Nanobody mutations against a Rhizobiaceae heptose bisphosphate phosphatase

The site on D,D-heptose 1,7-bisphosphate phosphatase from Rhizobiaceae posed a mixed chemical problem. Hydrophobic and aromatic side chains lay beside an accessible strand backbone and acidic helical residues, so a binder had to cover the nonpolar surface without leaving polar groups buried and unpaired. All structures and binding effects described here were predicted by a model, and none was measured.

Target sequence: MNLHRVTSSKFETPQKVIFLDRDGTIIVDKNYLSRPEDVELEIGCVEGLTKFSKAGYLLIGVTNQSGVGRGFFGLADVDQCNNRVESLLSPHGIYVSAWYICPHRPEEDCNCRKPRSGLVEQAEAIVSIDYSRSFVIGDKDADVMLGRNCGMESILVLSGAGRLHLEWAREHGYMTAATLDDAADLILSSPGI

Starting nanobody: QVKLEESGGGLVQAGGSLRLSCAASGRTSSTFFMGWFRQTPGKERELVAAIFLRVGLTHYADSVKGRFTISRDNAKSTVYLQMNSLKPEDTAVYYCAALTSYSPGFYWGPGTQVTVSS

This is the structural model for those sequences.
Amino acid sequence: MNLHRVTSSKFETPQKVIFLDRDGTIIVDKNYLSRPEDVELEIGCVEGLTKFSKAGYLLIGVTNQSGVGRGFFGLADVDQCNNRVESLLSPHGIYVSAWYICPHRPEEDCNCRKPRSGLVEQAEAIVSIDYSRSFVIGDKDADVMLGRNCGMESILVLSGAGRLHLEWAREHGYMTAATLDDAADLILSSPGI
Amino acid sequence: QVKLEESGGGLVQAGGSLRLSCAASGRTSSTFFMGWFRQTPGKERELVAAIFLRVGLTHYADSVKGRFTISRDNAKSTVYLQMNSLKPEDTAVYYCAALTSYSPGFYWGPGTQVTVSS
């Protein structure tokens, strides 16, 4: 594969970004989800994402999809599920600008499986990120640590698997919120938003 | 697999206009980003204009702001570059580029020559 080097390949103006986990955060976590008809939005998702969109945040999806590497489904299935998410959000004026996907099994030791920074690095190659005004929001310790590994604040949501990580988050002083709606209120009520 | 085809290049006098088109075909449903790059001999490709297809967020190189406009027609899987007030320094091969959710890098078109004579 012959990749050309480029002099300038990204938006110069820093963007405030919300990096969003999919399963357990935007949608109800349904173990190895592969069918678009099974996609179901999480409680508070529309309300929270509407608030972020109105506040001028760029919304970017970052998702670990090890079912691809395990052979349970293909990238086309992930794409169809993500397109279903977009179809459920677009009537509300909500758009996830990009989806970055890690398809690997954990044992493949790739650079893109959260909490490793590869998916954020892929976004940084295209858009300049204002890290001080950007956040990672997800329902797992891997999402919180992704933010910290990349120099961003994180919020653990208690939907999905979030309650399994709540004690850990409190011990380390990481921010938590019950839903995406509550996470949006927390972020947007803070000075420097 | 995404295949890109540019059209609309050619020879134009300084101060003139051209409109480039880039049609995407193949597996376009996961394409989220399209843009135009340009290259002169002996130099690296440089970004000219880009668009996030779903949200419509656009970006322009400083050298083309106010003169060039990128737009999209998602139903046709096509992006356009309207180039006005062309200058001789805009002479280059213009390449359409696209990213998908899981591509390791850009998909590129074969390029189209734009030549601006003084």
């Amino acid at each position: 594969m012959n990749l050309h080097r480029v002099t300038s390949s990204k938006f110069e103006t820093p963007q405030k970004v919300i990096f969003l986990d999919r399963d357990g955060t935007i949608i109800v976590d349904k173990n190895y989800l592969s069918r678009p008809e099974d996609v179901e939005l999480e409680i508070g998702c529309v309300e929270g994402l509407t608030k972020f969109s109105k506040a001028g945040y760029l919304l970017i999806g970052v998702t670990n999809q090890s079912g691809v590497g395990r052979g349970f489904f293909g990238l086309a299935d992930v794409d169809q599920c993500n397109n279903r998410v977009e179809s459920l959000l677009s009537p509300h004026g909500i758009y996830v600008s990009a989806w970055y996907i890690c398809p690997h099994r954990p044992e493949e030791d790739c650079n893109c499986r959260k909490p490793r920074s590869g998916l954020v690095e892929q976004a940084e190659a295209i858009v300049s990120i204002d890290y001080s005004r950007s956040f990672v929001i997800g329902d797992k310790d891997a999402d919180v640590m992704l933010g910290r590994n990349c120099g961003m604040e994180s919020i653990l949501v208690l939907s999905g698997a979030g309650r399994l990580h709540l004690e850990w988050a409190r011990e380390h002083g990481y921010m938590t919120a019950a839903t995406l709606d509550d996470a949006a209120d927390l972020i947007l009520s803070s000075p420097g938003i | 697999q995404v295949k890109l085809e540019e059209s609309g290049g050619g020879l134009v006098q300084a101060g003139g206009s051209l409109r480039l088109s880039c049609a995407a075909s193949g597996r376009t449903s996961s394409t989220f980003f399209m843009g135009w790059f340009r290259q002169t001999p002996g130099k690296e490709r440089e970004l000219v204009a880009a668009i996030f297809l779903r949200v419509g967020l656009t970006h322009y190189a400083d050298s083309v702001k106010g003169r060039f406009t990128i737009s999209r027609d998602n139903a046709k899987s096509t992006v356009y570059l309207q180039m006005n007030s062309l200058k001789p320094e805009d002479t280059a091969v213009y390449y359409c580029a696209a990213l998908t959710s899981y591509s390791p890098g850009f998909y590129w078109g074969p390029g189209t020559q734009v030549t601006v004579s003084s």

Residues were numbered sequentially along each chain, without an antibody scheme. Each round mutated the best design so far, called the reference, and was compared with it.

Round 1 changed alanine 50 to isoleucine, phenylalanine 52 to aspartate and serine 101 to asparagine, and the variant ranked far lower. In the reference, binder Ala50 and Phe52 lay against target Phe11, with Phe52 also reaching Ser97 and Ile126, while binder Ser101 hydrogen-bonded to the backbone of target Trp99. The variant could not be placed reliably. A carboxylate probably suited the nonpolar patch poorly, although any of the mutations could have contributed.

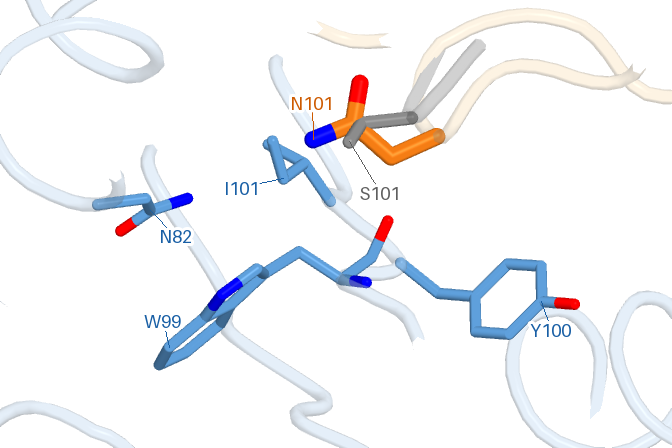
Serine 101 to asparagine, overlaid on the reference pose, with the old side chain gray, the new one orange and target Asn82, Trp99, Tyr100 and Ile101 blue. Here and below, any dashes link polar atoms that lie close in one sampled model; the discussion ignores those that don't recur across predictions.

In round 2, phenylalanine 52 to tryptophan, valine 55 to isoleucine and leucine 57 to valine together ranked higher and were carried forward. Binder Trp52 kept the old ring's partners and extended to target Val127. Ile55 rested on target Tyr95 and Ser97, which valine had only grazed, while Val57 gave up leucine's contact with target Phe11. Elsewhere, binder Ser101 gained a backbone hydrogen bond with target Ile101, and binder Leu47 lost one with target Ser8. Fuller packing by CDR2 was a plausible source of the gain.

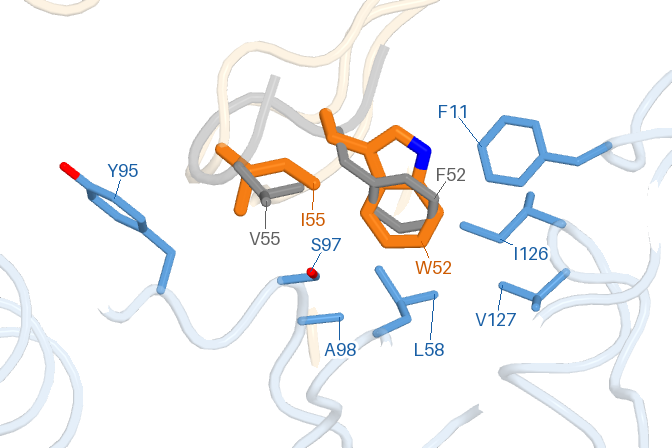
Phenylalanine 52 to tryptophan and valine 55 to isoleucine, near target Phe11, Tyr95, Ser97, Ile126 and Val127.

Round 3 combined phenylalanine 32 to histidine, leucine 99 to valine and threonine 100 to aspartate. This design ranked higher and became the reference. Binder His32 still lay against target Ala98 and Tyr100, exchanging a contact with Ile126 for a hydrogen bond to Tyr100. The shorter Val99 drew back from target Ile126, Asp100 only brushed target Tyr100, and binder Trp52 lost touch with target Val127. A ring able both to pack and to hydrogen-bond may have suited the tyrosine, but histidine was not tested alone.

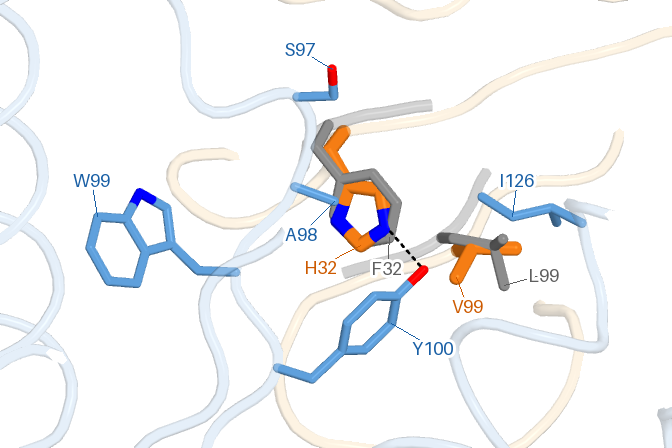
Phenylalanine 32 to histidine and leucine 99 to valine, beside target Ala98, Tyr100 and Ile126.

Arginine 27 to glutamate, isoleucine 55 to valine and proline 104 to aspartate made up round 4, which ranked far lower. Binder Glu27 lost arginine's contact with target Leu75, and Val55 kept target Tyr95 but not Ser97. Asp104 met target Gln122 as proline had, and binder Val99 gained contact with target Ile126. Lost packing at position 27, added negative charge or a more flexible CDR3 could each have mattered.

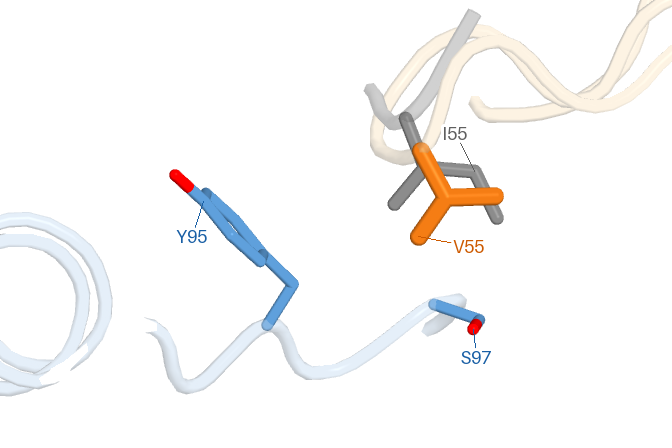
Isoleucine 55 to valine, with target Tyr95 and Ser97.

Round 5 introduced histidine 32 to tryptophan, serine 101 to tyrosine and phenylalanine 106 to tyrosine. The result ranked far lower and had no dependable pose. In the reference, binder His32 bonded to target Tyr100, Phe106 covered target Ile126, and Ser101 sat close enough to the target strand to bond with the backbones of Trp99 and Ile101. Larger rings at 32 and 101 may have crowded that close approach.

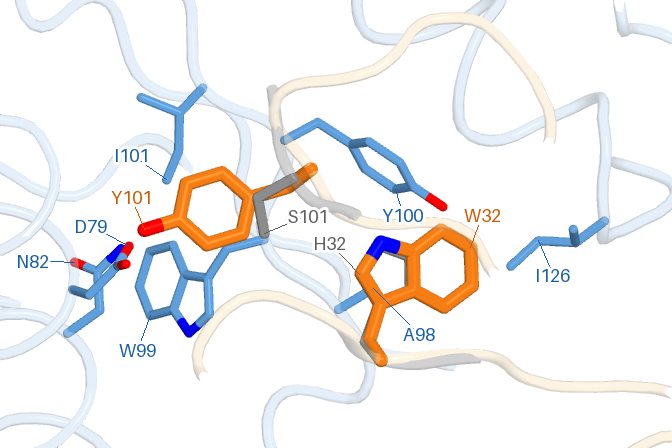
Histidine 32 to tryptophan and serine 101 to tyrosine, overlaid on the reference pose near target Ala98, Trp99, Tyr100 and Ile101.

With valine 99 to isoleucine, glycine 105 to alanine and phenylalanine 106 to tryptophan, round 6 ranked lower. Binder Ile99 made fuller contact with target Ile126 than valine had, but Trp106 left Ile126 for target Leu3. Position 105 had no lasting contact as either residue. Moving the ring off Ile126 may have cost more than isoleucine supplied, or losing glycine may have strained the loop.

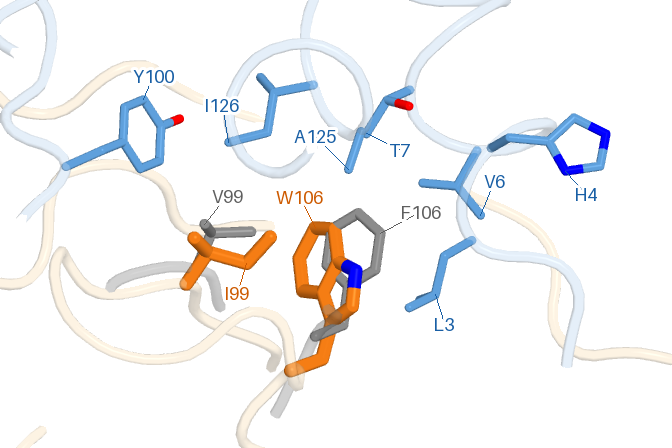
Phenylalanine 106 to tryptophan and valine 99 to isoleucine, among target Leu3, Tyr100, Ala125 and Ile126.

Round 7 tried phenylalanine 33 to lysine, valine 99 to tyrosine and phenylalanine 106 to threonine, and ranked far lower. Both binder phenylalanines had pressed against target Ile126, with Val99 at its margin. The new arrangement was too uncertain to read, but replacing those rings with a charged chain and a small polar one probably stripped the isoleucine of its hydrophobic cover.

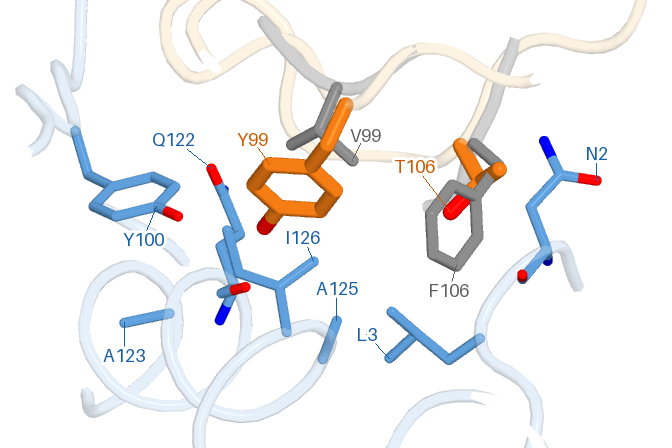
Phenylalanine 106 to threonine and valine 99 to tyrosine, overlaid on the reference pose near target Tyr100, Ala125 and Ile126.

In round 8, serine 29 to histidine, tryptophan 52 to isoleucine and serine 103 to tryptophan gave a design that ranked far lower. Binder Ser29 had hydrogen-bonded to target Asp79, Trp52 had spanned target Ser97 and Ile126, and Ser103 had skimmed target Gln122. No trustworthy pose emerged. Isoleucine, like the earlier aspartate, lacked a broad aromatic face, which suggested that position 52 needed one, though neither mutation was made alone.

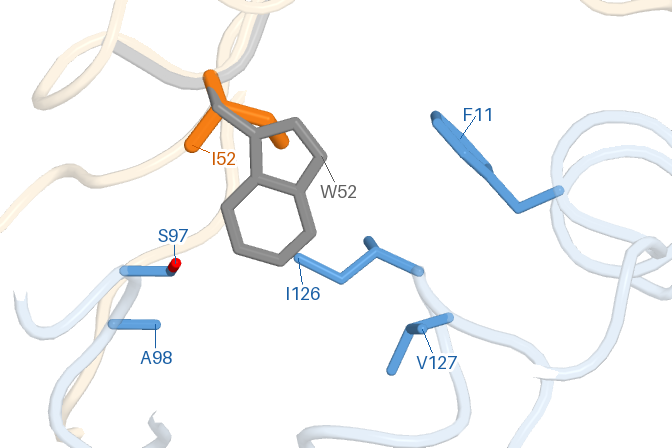
Tryptophan 52 to isoleucine, overlaid on the reference pose near target Phe11, Ser97, Ile126 and Val127.

Round 9 mutated tyrosine 102 to asparagine, serine 103 to asparagine and proline 104 to alanine. The variant ranked far lower, and its placement was uncertain. Binder Tyr102 had nestled against target Leu75, Asp79 and Ile101, hydrogen-bonding to Asp79 and the Leu75 backbone, while binder Pro104 and, faintly, Ser103 touched target Gln122. Asparagine could offer hydrogen bonds but probably lacked the reach and packing surface of tyrosine.

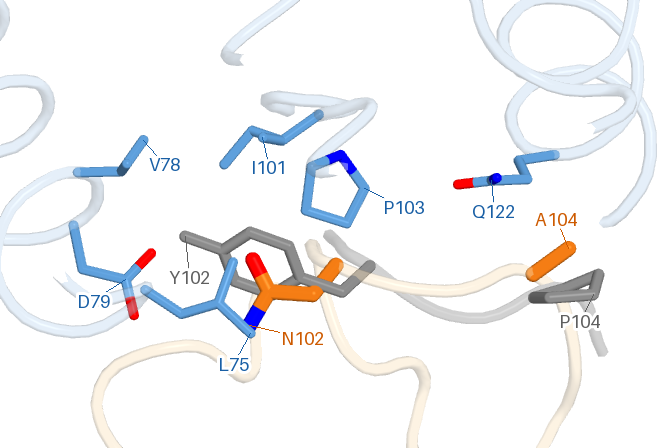
Tyrosine 102 to asparagine and proline 104 to alanine, with target Leu75, Asp79, Ile101 and Gln122.

Serine 29 to aspartate, isoleucine 55 to phenylalanine and phenylalanine 106 to tyrosine followed in round 10 and ranked lower. Binder Asp29 lost the hydrogen bond to target Asp79, as might be expected between carboxylates. Phe55 kept isoleucine's partners. Tyr106 left target Ile126 to touch Val6 and bond with the Ala125 backbone, and binder Pro104 lost contact with target Gln122. The new hydrogen bond apparently did not offset these losses.

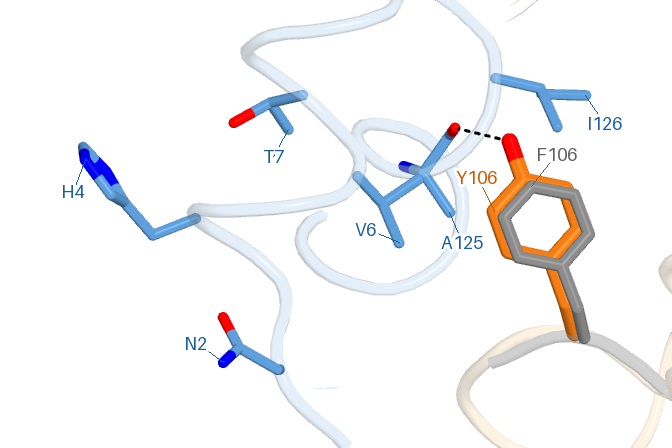
Phenylalanine 106 to tyrosine, beside target Val6, Ala125 and Ile126.

Round 11 changed isoleucine 55 to valine alone and ranked about level with the reference, so isoleucine stayed. Binder Val55 again held target Tyr95 and released Ser97, a contact that therefore seemed to matter little. This pointed to the mutations at 27 and 104, separately or in combination, as the likelier cause of the drop in round 4.

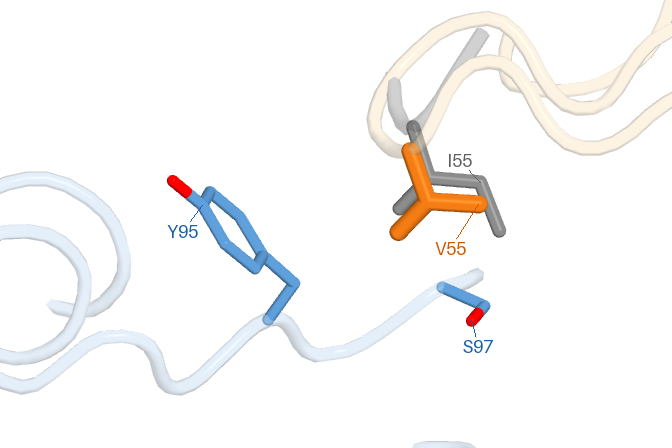
Isoleucine 55 to valine, next to target Tyr95 and Ser97.

Round 12 brought serine 29 to tyrosine, serine 30 to histidine and phenylalanine 33 to isoleucine, and the design ranked far lower. Binder Ser29 had bonded to target Asp79, Ser30 had lightly touched it, and Phe33 had leaned on target Ile126. Crowding near the aspartate and loss of the ring at 33 were both possible causes, which the unreliable pose could not distinguish.

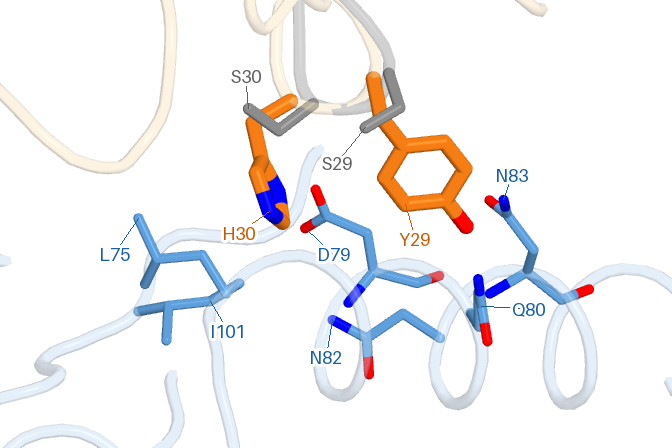
Serine 29 to tyrosine and serine 30 to histidine, overlaid on the reference pose near target Leu75, Asp79, Asn82 and Asn83.

In round 13, arginine 54 to leucine on its own ranked higher and was kept. Binder Arg54 had formed a salt bridge with target Glu86, whereas Leu54 settled against target Ser97 and Ala98. Salt bridges near solvent often contribute little, because water competes for both charges and a long side chain must be held still. Compact nonpolar packing at the start of the strand was apparently worth more to predicted binding.

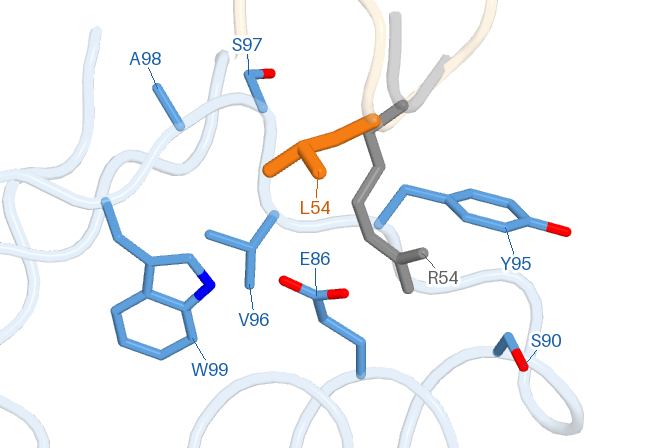
Arginine 54 to leucine, with target Glu86, Ser97 and Ala98.

Round 14 combined serine 30 to arginine, aspartate 100 to serine and tyrosine 102 to threonine. It ranked far lower than the new reference and yielded no credible pose. Binder Ser30 and Asp100 had made only glancing contacts, whereas Tyr102 had kept its hydrogen bonds and packing and by then also reached target Pro103. As in round 9, removal of the tyrosine was the leading suspect.

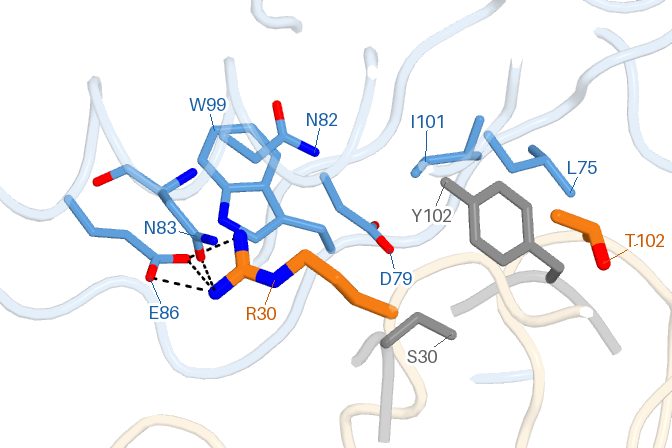
Tyrosine 102 to threonine and serine 30 to arginine, near target Leu75, Asp79, Trp99 and Ile101.

Round 15 made the mutations serine 29 to aspartate, serine 30 to asparagine and serine 101 to glycine, which together ranked far lower. Binder Asp29 put a negative charge beside target Asp79 in place of a hydrogen bond. Gly101 kept the backbone pairing with target Ile101 but lost serine's packing and its bond to the Trp99 backbone. Binder Asn30 bonded to that backbone instead, and Tyr102 slipped off target Pro103. Repulsion and the missing serine side chain probably outweighed the replacement bond.

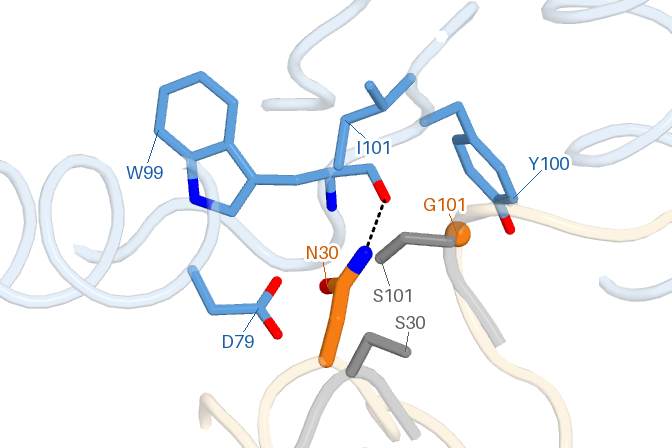
Serine 101 to glycine and serine 30 to asparagine, with target Asp79, Trp99, Tyr100 and Ile101.

The best design overall came from round 13 and carried His32, Trp52, Leu54, Ile55, Val57, Val99 and Asp100. It ranked far higher than the starting nanobody, and its interface was predicted with moderate confidence.

Final sequence: QVKLEESGGGLVQAGGSLRLSCAASGRTSSTHFMGWFRQTPGKERELVAAIWLLIGVTHYADSVKGRFTISRDNAKSTVYLQMNSLKPEDTAVYYCAAVDSYSPGFYWGPGTQVTVSS

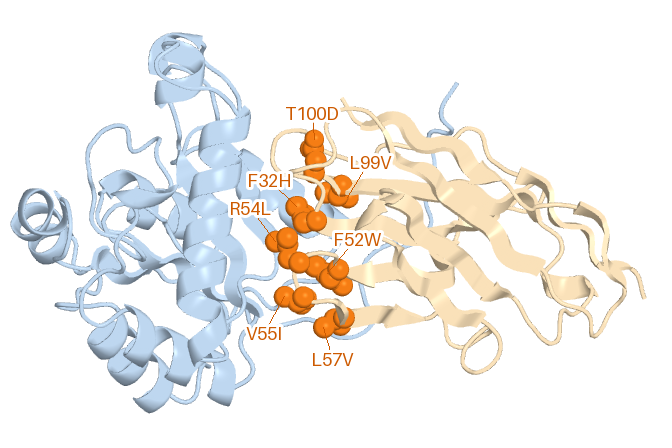
The whole final complex, with the target pale blue, the binder pale orange and side chains that differ from the start as orange spheres.

The predictions favored a binder that covered target Ile126 with aromatic rings: phenylalanine at 33 and 106, and tryptophan at 52, which in the final model also reached target Phe11 and Val127. Along target Tyr95 to Ala98 they favored aliphatic side chains, with leucine at 54 and either isoleucine or valine at 55. Histidine suited position 32 beside target Tyr100, although its hydrogen bond was absent from the final model. The polar side was carried by binder Ser101 against the strand backbone, Tyr102 between strand and helix, and Ser29 as a small neutral partner for target Asp79. Designs ranked lower when they placed an acid at 29, added bulk at 29 or 101, removed the rings at 33, 52 or 102, or replaced Phe106. Only the preferences at 54 and 55 were tested singly, and the rest were inferred from grouped mutations.